# A nanobody against a halobacterial output domain

Our target is a halobacterial output domain-containing protein from Halapricum: MSEDIEKHASGGDARPEGNFHEALQELLISAHENGIDVTGGWQIVPEGDTALAWDVEITQLARETTHQSPTTDRFPIDSILTAVASHEGVEKTELPPLQDSIDVESLETMFDDLADGQPGEVTFYYSGHRVTVYGDGRITVEG

Our starting nanobody is: DVQLQASGGGSVQAGGSLRLSCVASQNIFEKANSGWYRQVPGSQRERVALIKQHILAYAGSVEGRFTISRDNAKNSIYLQMNNLKPEDSAVYYCRATLGRDYWGQGTQVTVSS

In silico complex, binder last:
Amino acid sequence: MSEDIEKHASGGDARPEGNFHEALQELLISAHENGIDVTGGWQIVPEGDTALAWDVEITQLARETTHQSPTTDRFPIDSILTAVASHEGVEKTELPPLQDSIDVESLETMFDDLADGQPGEVTFYYSGHRVTVYGDGRITVEG
Amino acid sequence: DVQLQASGGGSVQAGGSLRLSCVASQNIFEKANSGWYRQVPGSQRERVALIKQHILAYAGSVEGRFTISRDNAKNSIYLQMNNLKPEDSAVYYCRATLGRDYWGQGTQVTVSS
């Protein structure tokens, strides 16, 4: 372990890689929550020490979120909102209203046509993501 | 009056592919509830795939194997059928609903093992 001579007392301690990763994660999440788009290039040049400088490139990874609806409701609107909010890392109340993105009545009707007990799927776009709702209650979010 | 013309059926071996087409005499598919249905003699007609605007829906029996699409410039919808199975054998009908129901005449798909 990094038992640096100036260890725990100084501000220049050597941080374990896990601590840096966790701090970076918290920073990225906090920036996202404050509406800051962190993607792209960032030049970090600390004041007073030009020997320490970094060029940081942040790229958002393409991810798929999977959610299992626990409800027996025919069309799981709340679970869709939960899955998309989780995918974006936000609260459900921060999402655009579903009805502004899609004709919810049509979506519910097409989902009901999946037949009783038979697995099926309905795919649509919401909040910039491709959302698929399966007849067995599985919900996937891509993009 | 709108007429729908379905085509592209035929005979294929299991695991094969076919592409069905449905051409409308007028621009109807952009706004209509549209899709493909199939019927085996003695059974009720079943839904296979539906499309409305950007919403796609598929029956569980064809999940992952069939893809519905629309080309508004050609007044057409399509059904790409991959990895066909003997139980997919049926007469396939296209449908469009916009104020009224319009049905194509059907096209036979036969899948042999």

The site combines a helical stretch, including Ser106, Leu107, Met110 and Leu114, with a strand running from Glu121 to Tyr125. The binder's CDR2 pairs its backbone with that strand and rests side chains against the helix.

Numbering is sequential along each chain, without an antibody scheme. Every residue I mention above 100 is the target's, and the rest are the binder's. Structures and outcomes here are all computed, and nothing is measured. Each step modifies the reference, our best design so far.

## His54 to Ser

His54 lies against the target's Ile102, Phe124 and Tyr125. For the serine variant, the predicted strength of binding persists. Serine only grazes the target, so the ring's packing seems dispensable. We keep the starting reference.

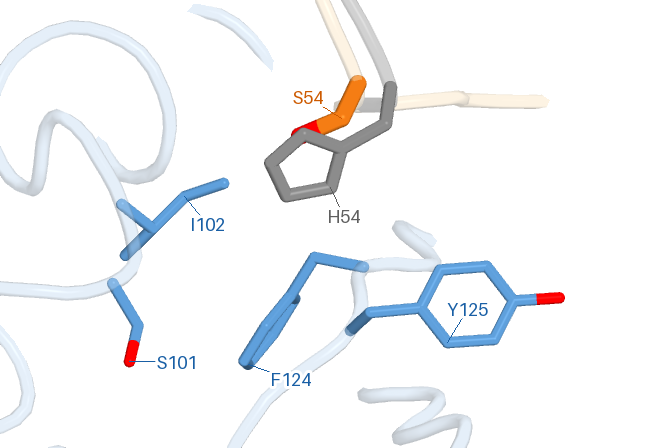
His54 to Ser near Ile102, Phe124 and Tyr125, with the old side chain gray, the new one orange and target residues blue. Only one of the repeated predictions is pictured each time, with dashes for its possible hydrogen bonds; some don't hold up in repeat predictions, and the text doesn't count them.

## Ile55 to Glu

Ile55 nestles among Ile102, Leu107 and Met110. Should it become glutamate, predicted recognition deteriorates sharply. No reliable pose emerges, probably because burying a charge among hydrophobic side chains is costly.

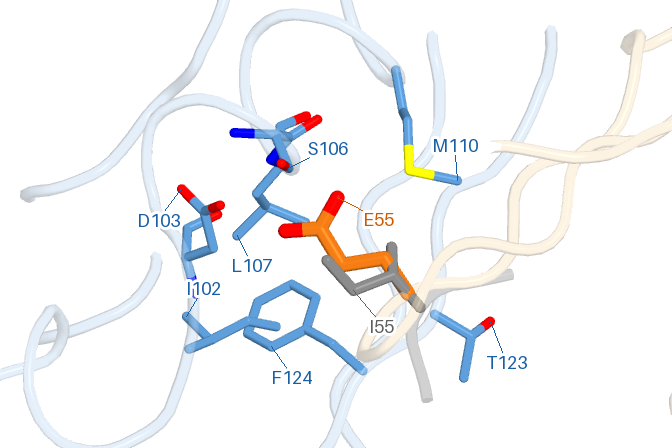
Ile55 to Glu, overlaid on the earlier pose, near Ile102, Leu107 and Met110.

## His54 to Asn, Tyr58 to Arg

His54 has the packing we just saw, while Tyr58 leans on Glu121 and hydrogen-bonds to it, backbone to backbone. For predicted binding, this pair is beneficial, and it becomes the reference. Asn54 makes only light contact. Arg58 keeps tyrosine's contacts and adds a salt bridge to Glu121, while Lys52 loses its bridge to Asp103. We cannot assign the gain to either replacement.

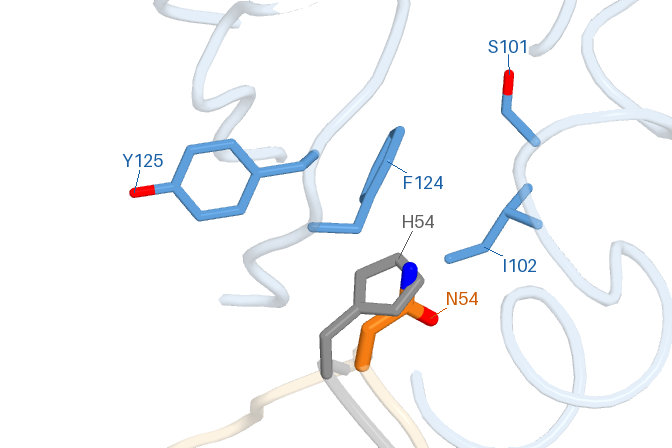
His54 to Asn near Ser101, Ile102, Phe124 and Tyr125.

## Asn54 to Tyr, Ile55 to Tyr

Asn54 skims the surface around Ile102, and Ile55 contacts Ile102, Ser106, Leu107 and Met110. With tyrosine at both, expected affinity decreases greatly. The model finds no dependable pose; two large rings may be too much here.

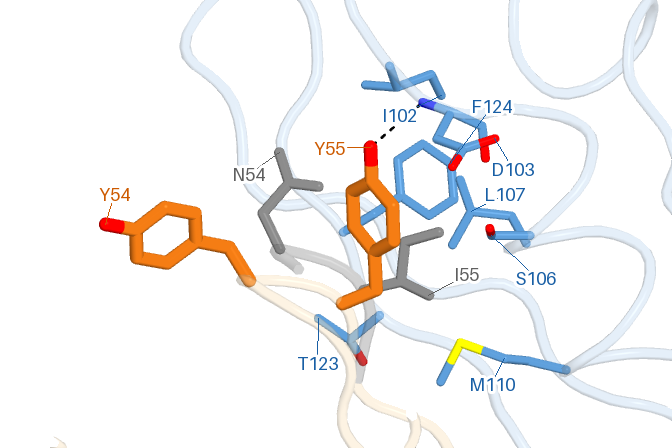
Asn54 to Tyr and Ile55 to Tyr near Ile102, Leu107 and Met110.

## Ile51 to Val, Ile55 to Tyr

Ile51 just brushes Met110, beside Ile55 in its hydrophobic patch. For this variant, computed binding strength shrinks drastically. Again the pose is uncertain. Tyr55, common to both steps, is the likelier cause, though it is never tested alone.

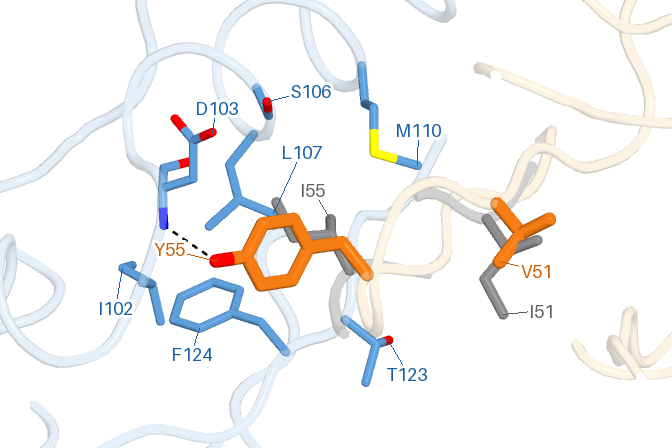
Ile51 to Val and Ile55 to Tyr near Leu107 and Met110.

## Leu50 to Ile, Ile51 to Phe

Both original residues touch Met110 only lightly. Should we make these replacements, predicted recognition deteriorates. Ile50 packs against Met110, Phe51 hardly reaches it, and Arg47 gains a salt bridge to Asp113. The hydrogen bond to Ser106 passes from Lys52 to Gln53, and Ala57 leaves Val122. This mixed exchange offers no clear explanation.

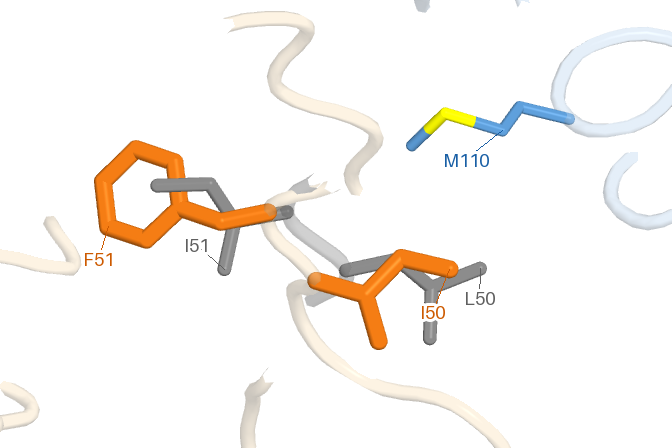
Leu50 to Ile and Ile51 to Phe beside Met110.

## Asn33 to Tyr, Leu56 to Ser

Asn33, in CDR1, has no lasting target contact, and Leu56 pairs its backbone with Thr123. For modelled binding, the combination is beneficial, so we adopt it as the reference. Ser56 preserves the pairing. Tyr33 rests on Met110 and hydrogen-bonds to Asp113, and Leu50 now meets Leu114. A ring with a hydroxyl plausibly suits that mixed hydrophobic and acidic surface, although two things have changed together.

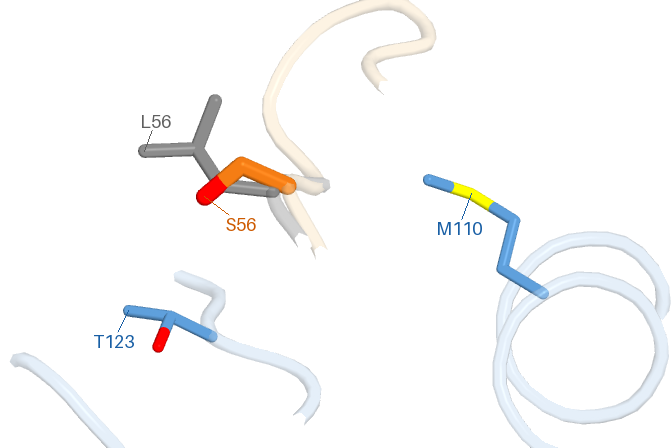
Leu56 to Ser, with Met110 and Thr123.

## Ile55 to Trp, Ala59 to Phe

Ile55 sits against Ser106, Leu107 and Met110; Ala59 grazes Leu114, Pro119 and Gly120. With both enlarged, affinity is expected to decrease steeply. Trp55 keeps that packing and hydrogen-bonds to Ser106, while Phe59 reaches Met110, Gln118 and Pro119. But the Tyr33 bond to Asp113 and the Leu50 contact with Leu114 disappear. The added bulk may unsettle its neighbors.

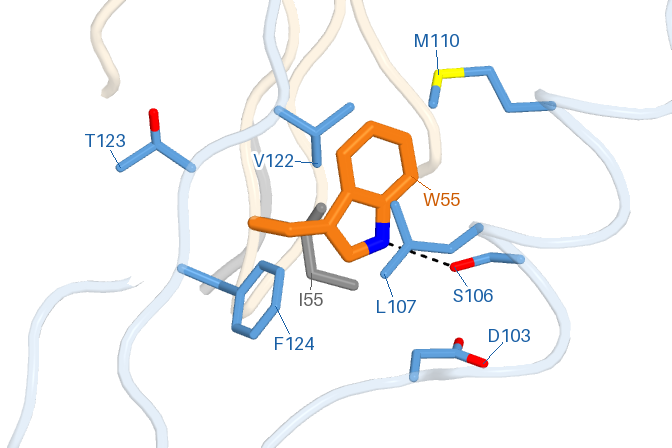
Ile55 to Trp near Ser106, Leu107 and Met110.

## Ile55 to Val, Arg58 to Lys

Ile55 packs against the helix, and Arg58 forms its salt bridge with Glu121. For this conservative variant, predicted binding strength shrinks greatly. Yet Val55 touches Ile102, Leu107 and Met110, and Lys58 retains arginine's contacts. Valine may fill the patch less well, but the contacts do not explain so large a loss.

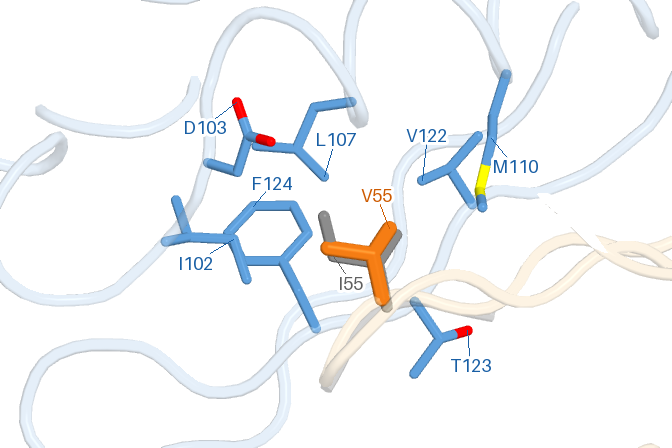
Ile55 to Val near Ile102, Leu107 and Met110.

## Leu50 to Phe, Ser56 to Thr

Leu50 rests on Leu114, and Ser56 pairs with Thr123. Should we replace both, predicted recognition continues essentially unaltered, and the reference stands. Phe50 only brushes Met110 and Leu114. Thr56 keeps the backbone bond, which presumably needs no particular side chain.

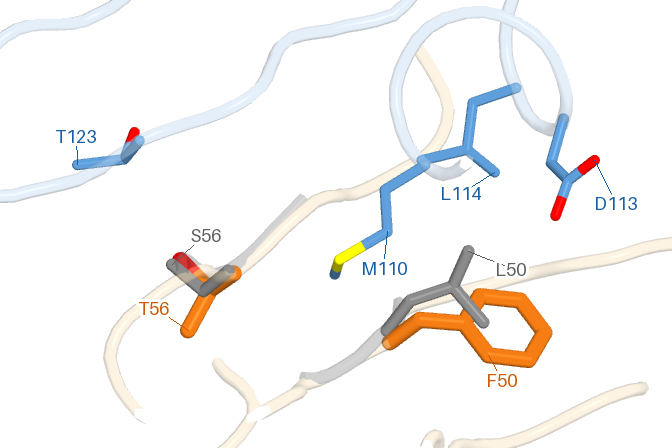
Leu50 to Phe and Ser56 to Thr near Met110, Leu114 and Thr123.

## Arg58 to Met

Arg58 engages Glu121 through backbone, packing and charge. For predicted binding, methionine is neutral, and we stay with arginine. The salt bridge goes, while the backbone bond and packing remain. So the charge appears to add little here.

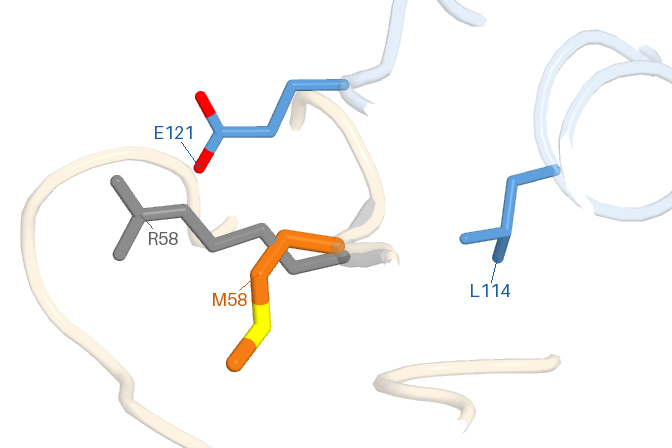
Arg58 to Met beside Leu114 and Glu121.

## Ala57 to Gly

Ala57 presses against Met110, Leu114 and Val122. With its methyl group removed, expected affinity increases, giving us a new reference. Gly57 makes only faint contacts, but Tyr33 gains Thr109, Leu50 gains Met110, and Lys52 recovers its bridge to Asp103. Gly60 loses its backbone bond to Pro119, and Glu63 no longer sits near the like charge of Glu121. Perhaps the extra room lets the binder settle more comfortably.

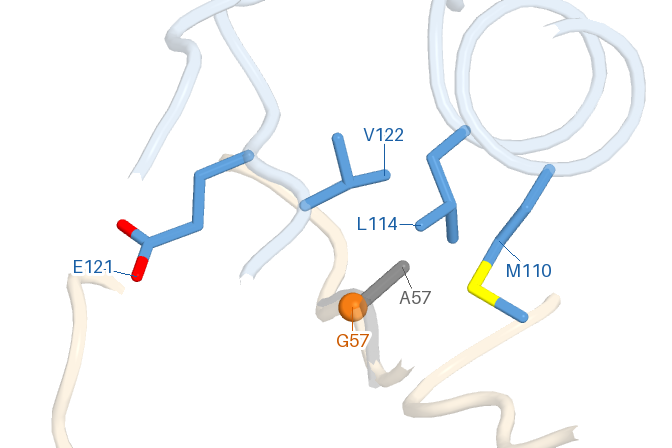
Ala57 to Gly near Met110, Leu114, Glu121 and Val122.

## Gly57 to Arg

Gly57 lies lightly over Met110, Leu114, Glu121 and Val122. For the arginine variant, computed binding strength shrinks drastically. No trustworthy pose is found. A long, charged side chain probably cannot fit this tight, largely hydrophobic spot.

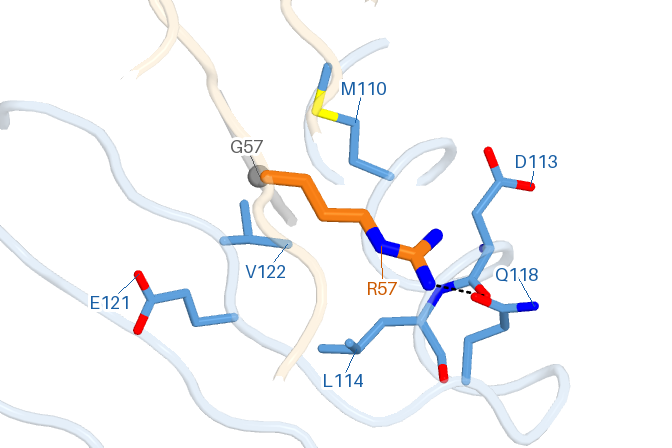
Gly57 to Arg near Met110, Leu114, Glu121 and Val122.

## Asn54 to Ser, Gly57 to Ile

Asn54 now hydrogen-bonds to the backbone of Ser101, and Gly57 still skims its neighbors. Should both change, predicted recognition deteriorates severely. The pose is again unresolved. Serine at 54 was tolerated earlier, so I suspect crowding by Ile57.

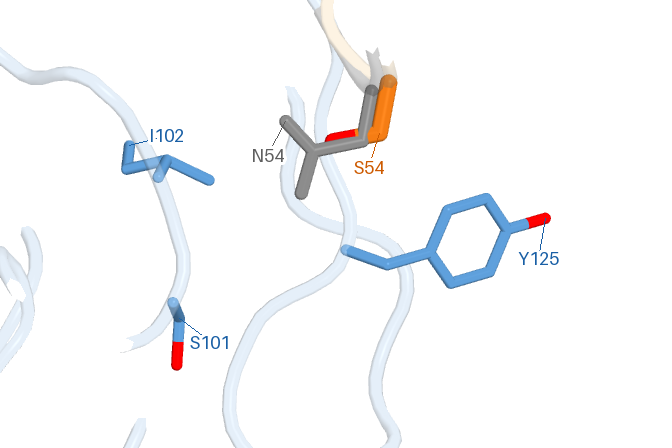
Asn54 to Ser, overlaid on the earlier pose, near Ser101, Ile102 and Tyr125.

## Ser56 to Leu

Ser56 contributes its backbone bond to Thr123. For predicted binding, restoring leucine is neutral, and the reference keeps serine. The pairing survives, though Asn54 loses its bond to Ser101. This suggests that Tyr33 supplied most of the gain when it arrived with Ser56.

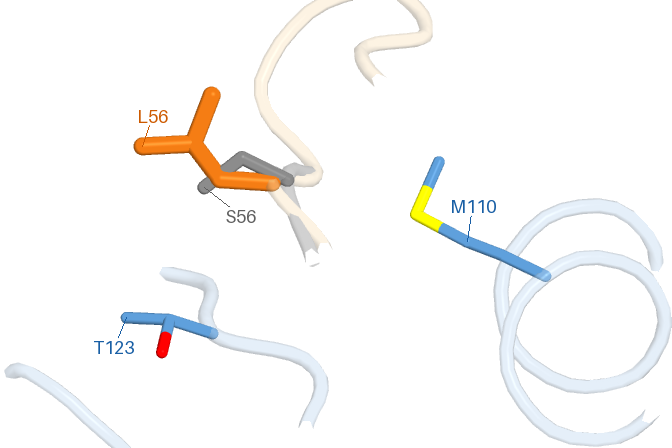
Ser56 to Leu, with Met110 and Thr123.

## Tyr33 to Val, Leu50 to Tyr

Tyr33 contacts Thr109, Met110 and Asp113, while Leu50 covers Met110 and Leu114. With these replacements, expected affinity decreases sharply. Val33 makes no steady contact. Tyr50 packs on Met110 and hydrogen-bonds to its backbone, but gives up Leu114. Losing the ring at 33 is a plausible cause, though either change could contribute.

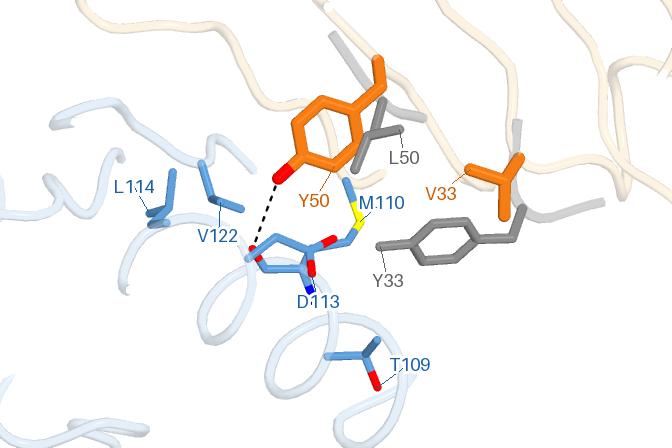
Tyr33 to Val and Leu50 to Tyr near Thr109, Met110, Asp113 and Leu114.

## Tyr33 to Glu, Ser56 to Gly

Tyr33 hydrogen-bonds to Asp113, and Ser56 pairs with Thr123. For this variant, predicted binding strength shrinks greatly. Glu33 gives up the packing and puts a negative charge beside Asp113, which likely repels it. Gly56 keeps the backbone bond but may loosen the strand.

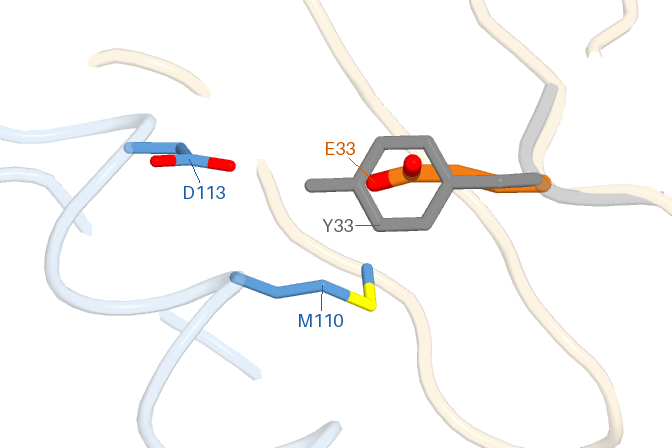
Tyr33 to Glu near Met110 and Asp113, with the old binder overlaid on the new pose.

## Leu50 to Ile, Ser56 to Gly

Leu50 lies on Met110 and Leu114, and Ser56 holds the strand pairing. Should we change both, predicted recognition deteriorates sharply. Both positions keep their contacts, but the pose shifts, separating Tyr33 from Thr109 and Lys52 from Asp103. Each replacement also appeared in another weakened pair, so glycine's flexibility and isoleucine's branching both remain suspects.

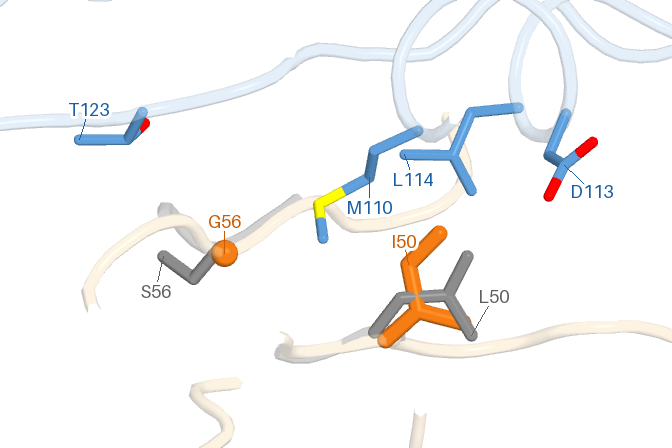
Leu50 to Ile and Ser56 to Gly near Met110, Leu114 and Thr123.

## The resulting design

The best design overall is: DVQLQASGGGSVQAGGSLRLSCVASQNIFEKAYSGWYRQVPGSQRERVALIKQNISGRAGSVEGRFTISRDNAKNSIYLQMNNLKPEDSAVYYCRATLGRDYWGQGTQVTVSS

It carries Asn33 to Tyr, His54 to Asn, Leu56 to Ser, Ala57 to Gly and Tyr58 to Arg. It is predicted to bind far better than the start, with a confidently modelled interface.

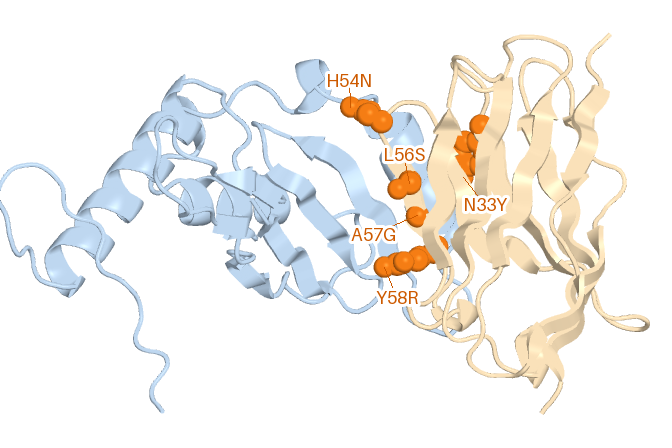
The whole final complex, target pale blue and binder pale orange, with side chains that differ from the start as orange spheres.

## What this target wants

The predictions favor a hydrophobic center built around the target's Met110. On the binder, that means isoleucine at 55, where every variant with a charged, larger or smaller residue fares far worse, and leucine or possibly phenylalanine at 50. Tyrosine at 33 adds packing and a hydrogen bond to Asp113. Arg47 and Lys52 supply polar contacts, though neither is varied.

Along the strand, the predictions favor backbone pairing from 56 and 58 to Thr123 and Glu121, with latitude in side chains: serine, threonine or leucine at 56, and arginine or methionine at 58. Position 54 accepts a small polar residue, and 57 does best as glycine. They argue against bulk at 57, an acid at 33 or 55 and, less certainly, glycine at 56 or isoleucine at 50.